# Editing a nanobody against a FlgJ-related protein

The target was a putative FlgJ-related protein from *Fluviicoccus*, and the sequence used may represent a single domain. Its site comprised helices bearing aromatic side chains and two loops rich in charged residues.

Target sequence: MICDWPMRPNNSSLATSKPRLLPRLLAVGLSLIAAAAQARPAPPPWAAMGARLQTLNREILADRQRVDAIARQYLSSDDISEDDFNWLKLNAEKYGLEPRQRGDRNFFNALLSRMDVVPPSLALAQGWLEYGWRKPKPTRFPPACAPRCMAGNRTLAPEDMHAWVLTINTEPAGANFRTVRAQLRQQKRPLSGRTLAPALEPLTSEHGRYTARLTTVIRQFKMDRWDP

Starting nanobody (VHH): DVQLVESGGGVVQPGGSLRLSCVASGYPLSELNVGWYRQAPGKEREKVAHISSSGSITYADSAKGRFTISRDESKNTVYLQMNSLRPEDTAAYYCRANSINDFLLYWGQGTLVTVSS

Predicted structure:
């Protein structure tokens, strides 16, 4: 399998550090450029997708807050409302939890180990490796894969991003990623795509080379600025 | 498949006593959190007493000192002993059991308690 895609030279030009300050207004005898000096650097081609991934992650974090609130009430009162029970059951099923998690705290910890964010830089770097962000393509990310889900050619869409994140959060091959992510949270360390990329190896088809390339792309293009 | 069957309701004079029973089948009661709830006509259902799987007990303020929840694991039964009954205790009484870890939440069908002269 060939995963060593050539890097597109012009995308690395974002590291040239020269913003384009020249406006398109042509009045040569009218050097109006001082007012046009408000021009901002163009965002990277993945910026919109990065923002969408951040929005998905905020939704996941809100769900985590609800789990925490339910857990506090349940562990202190030994009771749960039907609405909260049904909501937890729906989410436990969504995240592939099996019944008979031992202890009430084991249930909530098990759910929260799966119901968590995936750093956007991981998805952005995969999109770069598979499709290149410089030009639109019909597909940008693989669909959720079983058992090797980090390959394929699909255009990112909200449903594709949800499936991609859910695959990492539910597949048995994602267990190492979820464990390392939980450890980072316990240590109060940032959930960085570069730190977590090696933990994705069981989900990949190249057994280490692919995750090393993810890390390289994240660093080269500073994609970790989309990470929490 | 868990089922909860309440019994022991009836008509009693003020100051009297009743013992409600909730028999569970299909699941060991030692693994369940079990509560007694009641709903008077025109009112919302409210918790009366609760016993967790670990044996921790709580009572609503209206029940403290008059009602006692207990569990007999050999009969897979939770009881609510109600003493010093008042007309305000008139309600349908429901047993509810849950276990988050096993995705279980079940209600019994209820038993009617009427306190009147």
């Amino acid at each position: 399998m060939i995963c060593d895609w050539p890097m597109r030279p012009n995308n690395s030009s974002l590291a040239t550090s020269k913003p384009r300050l020249l406006p398109r207004l042509l009045a040569v005898g009218l050097s109006l450029i001082a007012a046009a000096a408000q021009a901002r650097p163009a965002p990277p081609p993945w910026a919109a997708m990065g923002a969408r991934l951040q929005t998905l992650n905020r939704e996941i974090l809100a769900d985590r807050q609800r789990v925490d609130a339910i857990a506090r009430q349940y562990l202190s009162s030994d009771d749960i409302s039907e609405d909260d029970f049904n909501w937890l059951k729906l989410n436990a099923e969504k995240y592939g939890l099996e019944p008979r998690q031992r202890g009430d705290r084991n249930f909530f910890n098990a759910l929260l180990s799966r119901m968590d964010v995936v750093p956007p830089s991981l998805a952005l770097a995969q999109g770069w490796l598979e499709y290149g962000w410089r030009k639109p393509k019909p597909t940008r990310f693989p669909p959720a894969c079983a058992p090797r889900c980090m390959a394929g050619n699909r255009t990112l869409a909200p449903e594709d991003m949800h499936a991609w994140v859910l695959t990492i959060n539910t597949e048995p091959a994602g267990a190492n990623f979820r464990t390392v992510r939980a450890q980072l949270r316990q240590q109060k360390r940032p959930l960085s795509g570069r730190t977590l990329a090696p933990a994705l190896e069981p989900l990949t088809s190249e057994h280490g080379r692919y995750t090393a390339r993810l890390t390289t792309v994240i660093r080269q293009f500073k994609m970790d600025r989309w990470d929490p | 498949d868990v089922q909860l069957v309440e019994s022991g309701g009836g008509v009693v004079q003020p100051g009297g006593s009743l013992r409600l029973s909730c028999v569970a089948s299909g699941y060991p009661l030692s693994e369940l959190n079990v509560g007694w709830y009641r709903q008077a006509p025109g009112k919302e259902r409210e918790k009366v007493a609760h016993i967790s799987s670990s044996g921790s007990i709580t009572y609503a303020d209206s029940a403290k000192g008059r009602f006692t929840i207990s569990r007999d694991e050999s009969k897979n039964t939770v009881y609510l002993q109600m003493n010093s009954l008042r007309p305000e205790d008139t309600a349908a009484y429901y047993c509810r059991a849950n276990s988050i870890n096993d995705f279980l939440l079940y209600w019994g069908q209820g038993t009617l308690v009427t306190v009147s002269s």

All structures and changes in binding described here were predicted, not measured. A script chose the edits, and each trial applied them to the best design so far, called the template. Numbering is sequential along each chain, and residues belong to the binder unless assigned to the target.

Initially, binder Tyr37, Lys47 and Arg96 made polar contacts with target Asp79, while binder His50 and Ser52 lay against target Asp78. Binder Asn33 and Trp107 formed hydrogen bonds with target Tyr74 and Glu82, respectively. In CDR3, Ile100, Phe103 and Leu105 covered the surface around target Phe85 and Phe107.

## 1. Leu104Phe

The Leu104Phe variant was predicted to bind less avidly than the template. Leucine only grazed target Phe85, and phenylalanine did the same. The larger ring thus gained no aromatic packing, although the contacts did not explain the loss.

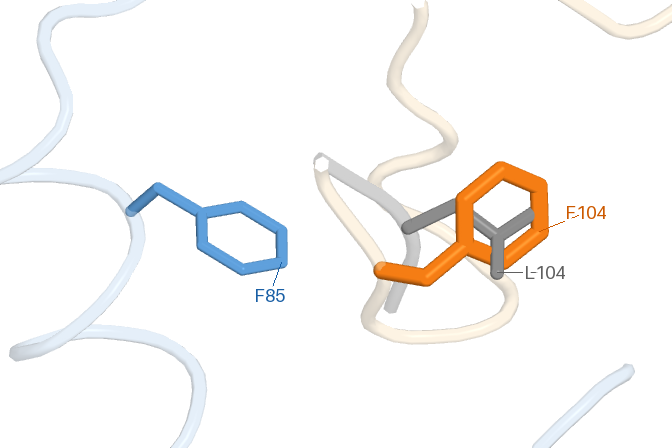
Leu104Phe beside target Phe85, with the old side chain in gray, the new one in orange and the target in blue. Each close-up shows one of several predicted models, with close polar atoms joined by dashes; the discussion ignores those that don't recur across predictions.

## 2. Asp102Gln

The Asp102Gln variant was expected to keep roughly the affinity of the template, and was not adopted. Aspartate had formed a salt bridge with target Arg100, whereas neutral glutamine merely brushed target Pro99 and Arg100. Either the bridge contributed little, or new packing between binder Ile100 and target Asp104 offset its loss.

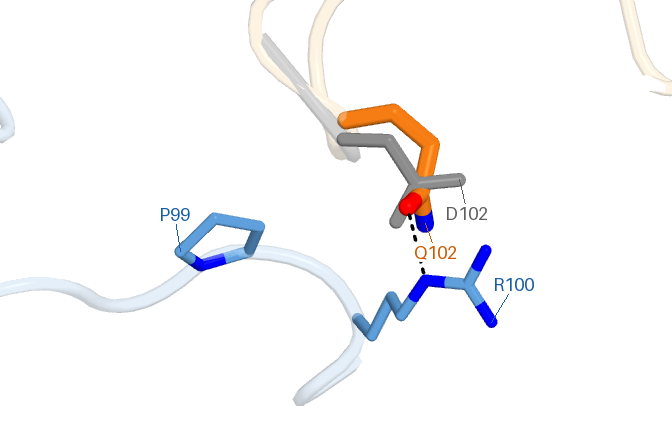
Asp102Gln with target Pro99 and Arg100.

## 3. Ser56Lys + Ser99Tyr

In silico, Ser56Lys + Ser99Tyr lowered affinity. Both serines had been peripheral, and their replacements remained so, with Lys56 skimming target Ser76 and Asp78, and binder Tyr99 scarcely reaching target Tyr74. Binder Ile100 and Asn101 gained packing on target Phe108 and Phe107, respectively, so the contacts offered no clear cause for the decline.

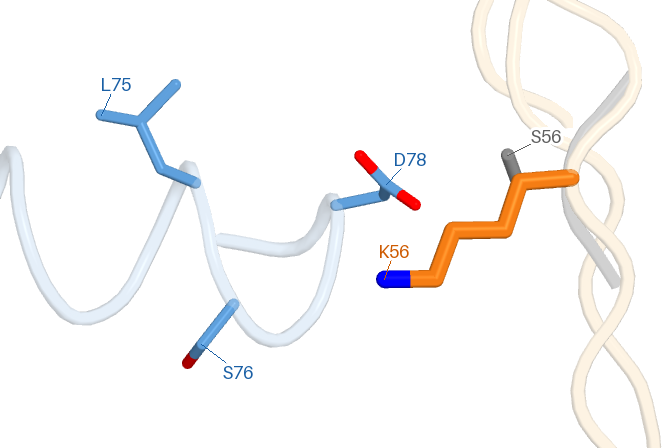
Ser56Lys with target Leu75, Ser76 and Asp78.

## 4. Leu105Ile

For Leu105Ile, the direction of predicted binding was sharply downward. Leucine had rested against target Glu82 and Phe85, but the variant could not be placed reliably, leaving its contacts unknown. Because the two side chains are isomers, shape was the probable cause: isoleucine branches at the β-carbon, next to the backbone, and may fit this surface poorly.

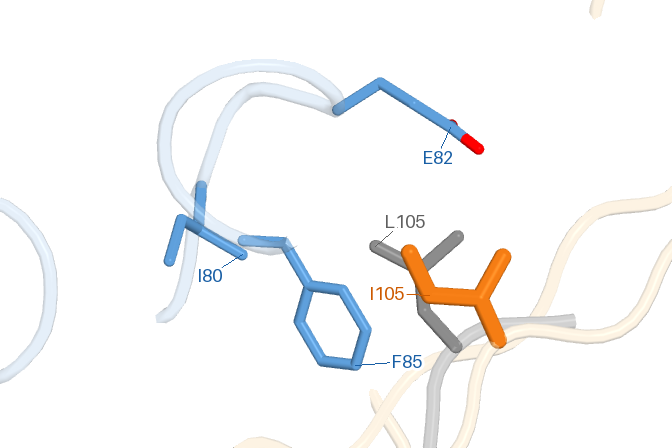
Leu105Ile with target Ile80, Glu82 and Phe85.

## 5. Asn98Leu

Following Asn98Leu, the target was predicted to be bound better, and the variant became the template. Asparagine had made only glancing contact with target Tyr74, Asp78, Asp79 and Ile80. Leucine packed against target Phe85, and binder Asn33 gained a hydrogen bond to the backbone of target Asp78. The benefit plausibly came from replacing an underused polar amide with a hydrocarbon suited to an aromatic neighbour.

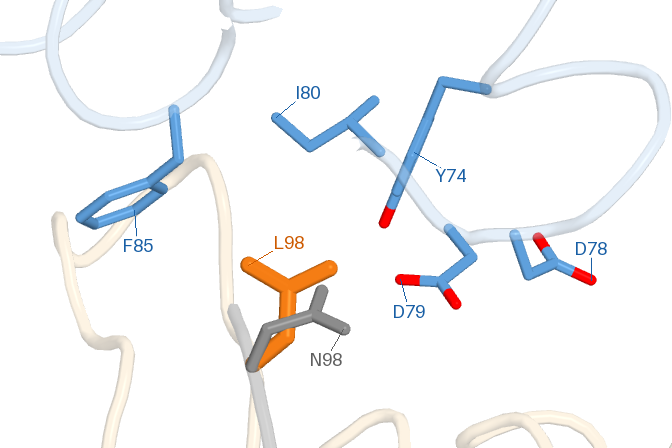
Asn98Leu among target Tyr74, Asp78, Asp79, Ile80 and Phe85.

## 6. Asn33Asp + Ser52Pro + Asp102Tyr

Against the template, Asn33Asp + Ser52Pro + Asp102Tyr lost on computed affinity. Asp33 kept the hydrogen bond to target Tyr74, but neither it nor binder Pro52 retained the contacts with target Asp78, which a new carboxylate might repel. Tyr102 exchanged a salt bridge, made in this template with target Arg102, for packing on target Arg100 and Gln101.

Binder Leu98 and Asn101 gained contacts, but Lys47 lost its bridge to target Asp79. Disruption around the acidic loop may explain the result, though no single edit could be blamed.

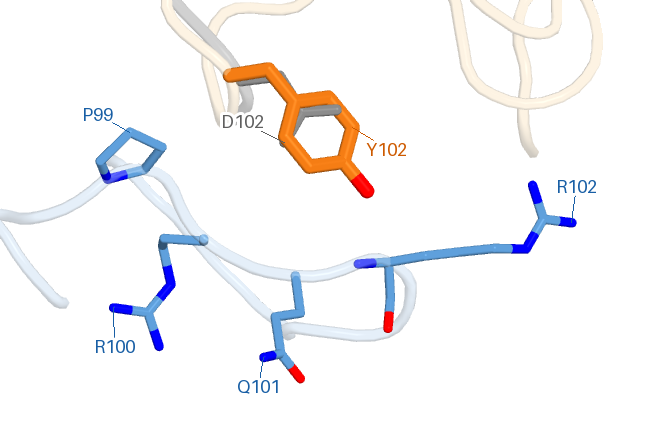
Asp102Tyr beside the target loop from Pro99 to Arg102.

## 7. Ser52Arg + Asn101Thr + Leu105Arg

The Ser52Arg + Asn101Thr + Leu105Arg variant was modelled as binding less avidly than the template. Arg52 added salt bridges to target Asp78 and Asp104. Arg105 preserved leucine's packing while bonding to target Glu82 and Asn86. Thr101 traded a hydrogen bond to the backbone of target Phe107 for contacts along the adjacent loop.

However, binder Tyr37 and Arg96 both lost their bonds to target Asp79. The new ion pairs, which carry a cost in displaced water, may not have repaid the loss of established ones.

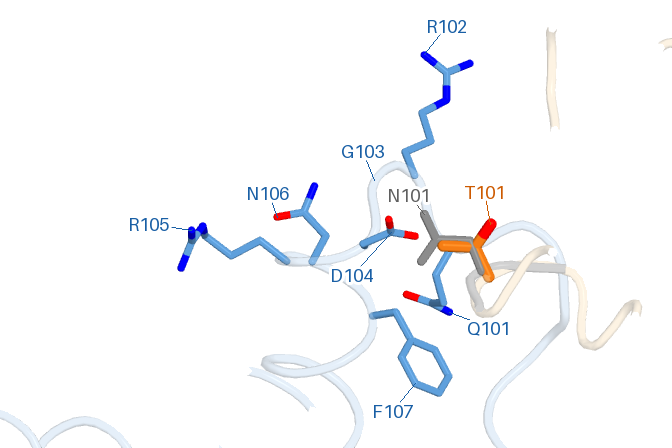
Asn101Thr with the target segment from Gln101 to Phe107.

## 8. Asn101Gly + Asp102Thr + Leu104Phe

The Asn101Gly + Asp102Thr + Leu104Phe variant was expected to lose affinity. Gly101 gave up the hydrogen bond to the backbone of target Phe107, and binder Thr102 the bridge to target Arg102, leaving only faint contacts. Binder Asn33, Lys47 and Ser52 also lost interactions with the acidic loop. Glycine may have loosened CDR3, but Phe104, still marginal to target Phe85, had already been unfavourable alone.

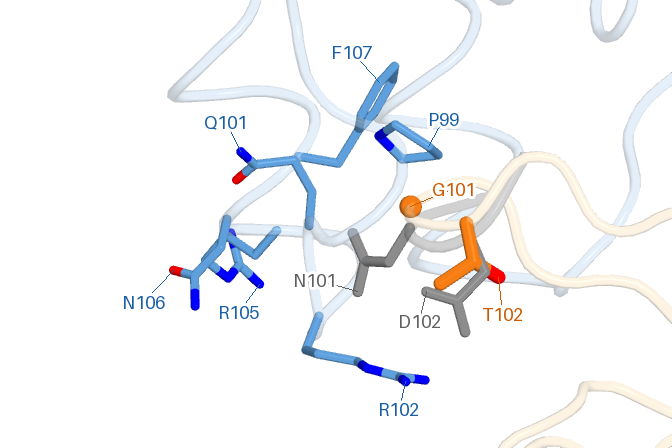
Asn101Gly + Asp102Thr with target Pro99, Gln101, Arg102 and Phe107.

## 9. Ser52Asn

In silico, Ser52Asn reduced affinity. Serine had sat against target Asp78, whereas asparagine hardly met it. Neighbouring bonds rearranged: binder Lys47 exchanged its bridge to target Asp79 for a hydrogen bond to the backbone of target Ser77, and binder Asn33 lost its bond to target Asp78. This isolated edit suggested that the small serine let the acidic loop seat properly, consistent with the proline and arginine variants.

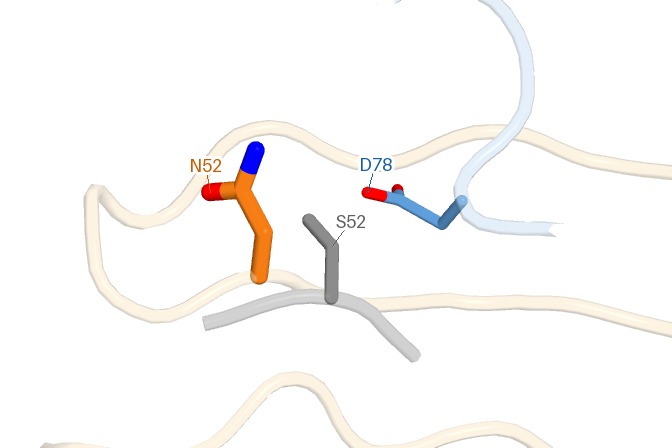
Ser52Asn beside target Asp78.

## 10. Phe103Leu + Leu105Val

With Phe103Leu + Leu105Val, predicted binding moved steeply downward. Phe103 had reached target Ala92, Leu97, Pro99 and Phe107; leucine kept the last and shifted towards target Phe85 and Lys89. Val105 retained target Phe85 but lost target Glu82. The result echoed trial 4, since valine is also β-branched, although this pair alone could not apportion the loss.

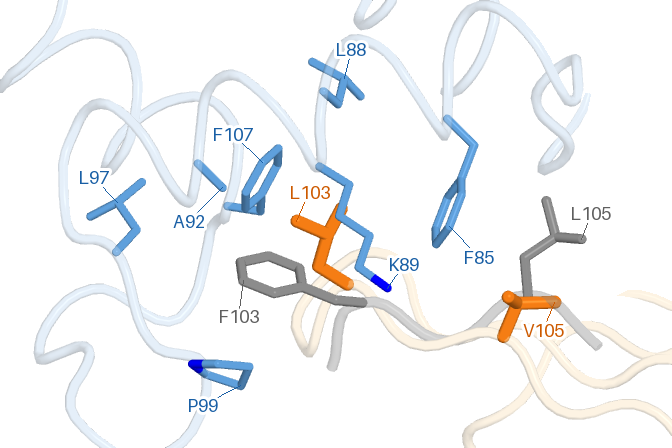
Phe103Leu + Leu105Val with target Phe85, Lys89, Ala92, Leu97, Pro99 and Phe107.

## 11. Asn101Asp + Phe103Leu

After Asn101Asp + Phe103Leu, the target was expected to be bound better than by the template, and both edits were carried forward. Asp101 kept the hydrogen bond to the backbone of target Phe107 and added packing and a salt bridge with target Arg100. Leu103 retained only target Phe107 among phenylalanine's partners.

An acid facing this arginine-bearing loop was a plausible, though not isolated, source of the gain. Leu103 was evidently tolerated, which further implicated Val105 in trial 10.

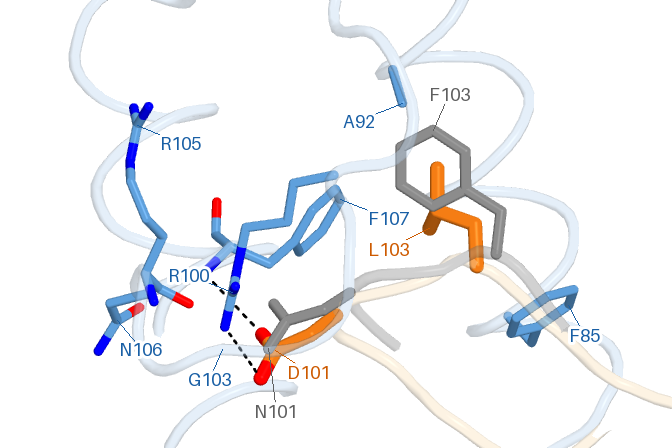
Asn101Asp + Phe103Leu with target Phe85, Ala92, Arg100 and Phe107.

## 12. Glu31Leu + Ser53Lys + Asp102Pro

Against the template, Glu31Leu + Ser53Lys + Asp102Pro won on predicted affinity, and all three edits were kept. Lys53 formed a salt bridge with target Asp104, where serine had made no lasting contact. Position 31 stayed clear of the target, and Pro102, like the aspartate, only brushed target Pro99 and Arg100. Binder Leu98, Ile100 and Asp101 each gained contacts. The new charge pair, a stiffening of CDR3 by proline, or both could have contributed.

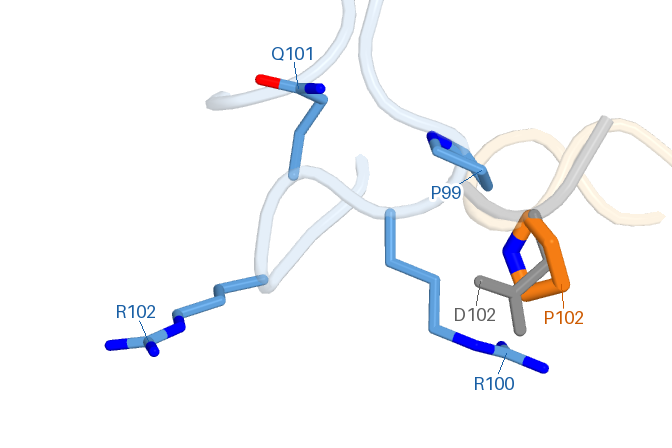
Asp102Pro with target Pro99, Arg100, Gln101 and Arg102.

## 13. Ser99Asp + Asp101Ser + Pro102Gln

The Ser99Asp + Asp101Ser + Pro102Gln variant was predicted to bind less avidly than the template. Asp101 had by now formed hydrogen bonds to the backbone of target Gln101, Arg102 and Gly103, and serine kept none of them. Asp99 replaced a peripheral serine with a negative charge near target Asp104, while binder Gln102 remained marginal. Lost bonds and charge repulsion were both credible causes.

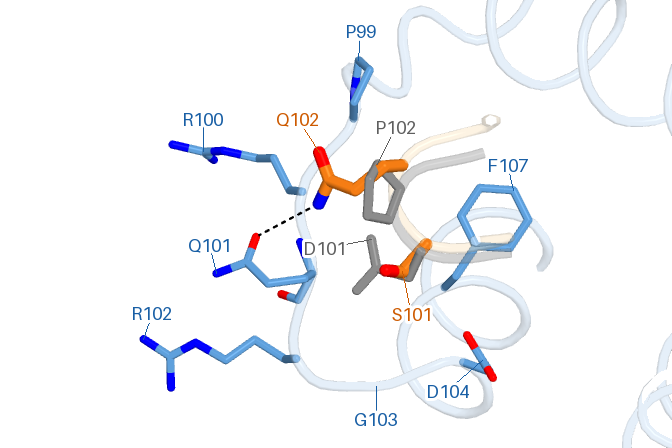
Asp101Ser + Pro102Gln with the target loop from Pro99 to Asp104 and target Phe107.

## 14. Asn33Trp + Ile100Leu

The Asn33Trp + Ile100Leu variant was expected to lose much affinity. Tryptophan lay against target Asp78 and Asp79 but lacked asparagine's hydrogen bonds to target Tyr74 and Asp78, and binder Tyr37 lost its bond to target Asp79. Leu100 kept most of isoleucine's partners, exchanging target Ile80 for target Phe85. A bulky indole may have disturbed the polar network, but neither edit was tested alone.

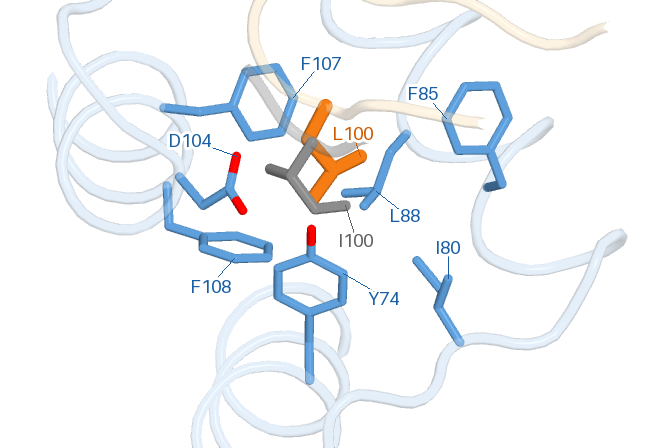
Ile100Leu among target Tyr74, Ile80, Phe85, Phe107 and Phe108.

## The final design and the preferences of the target

The best design came from trial 12 and carried Glu31Leu + Ser53Lys + Asn98Leu + Asn101Asp + Asp102Pro + Phe103Leu. It was predicted to bind far better than the starting nanobody, with a confidently modelled interface.

Final sequence: DVQLVESGGGVVQPGGSLRLSCVASGYPLSLLNVGWYRQAPGKEREKVAHISKSGSITYADSAKGRFTISRDESKNTVYLQMNSLRPEDTAAYYCRALSIDPLLLYWGQGTLVTVSS

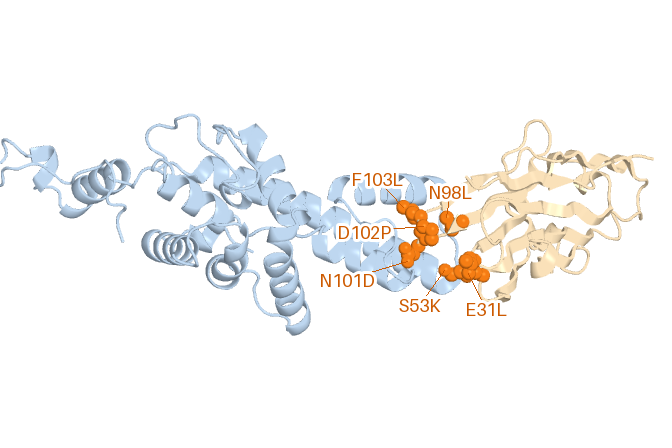
The final complex, with the target in pale blue, the binder in pale orange and the side chains that differ from the start as orange spheres.

The predictions favoured aliphatic side chains at binder positions 98, 100, 103 and 105, covering target Tyr74, Ile80, Phe85, Phe107 and Phe108. Beside these, they favoured an intact polar network of binder Asn33, Tyr37, Lys47, His50, Ser52 and Arg96 around target Asp78 and Asp79, with binder Trp107 bonded to target Glu82. At the other target loop, the preferred combinations placed binder Asp101 against the backbone and binder Lys53 opposite target Asp104, while binder position 102 needed no charge.

The predictions disfavoured β-branching at binder position 105, phenylalanine at 104 and replacement of the small serine at 52. On the weaker evidence of combined edits, they also disfavoured bulky or acidic residues at 33 and 99, and new contacts gained at the expense of those with target Asp79.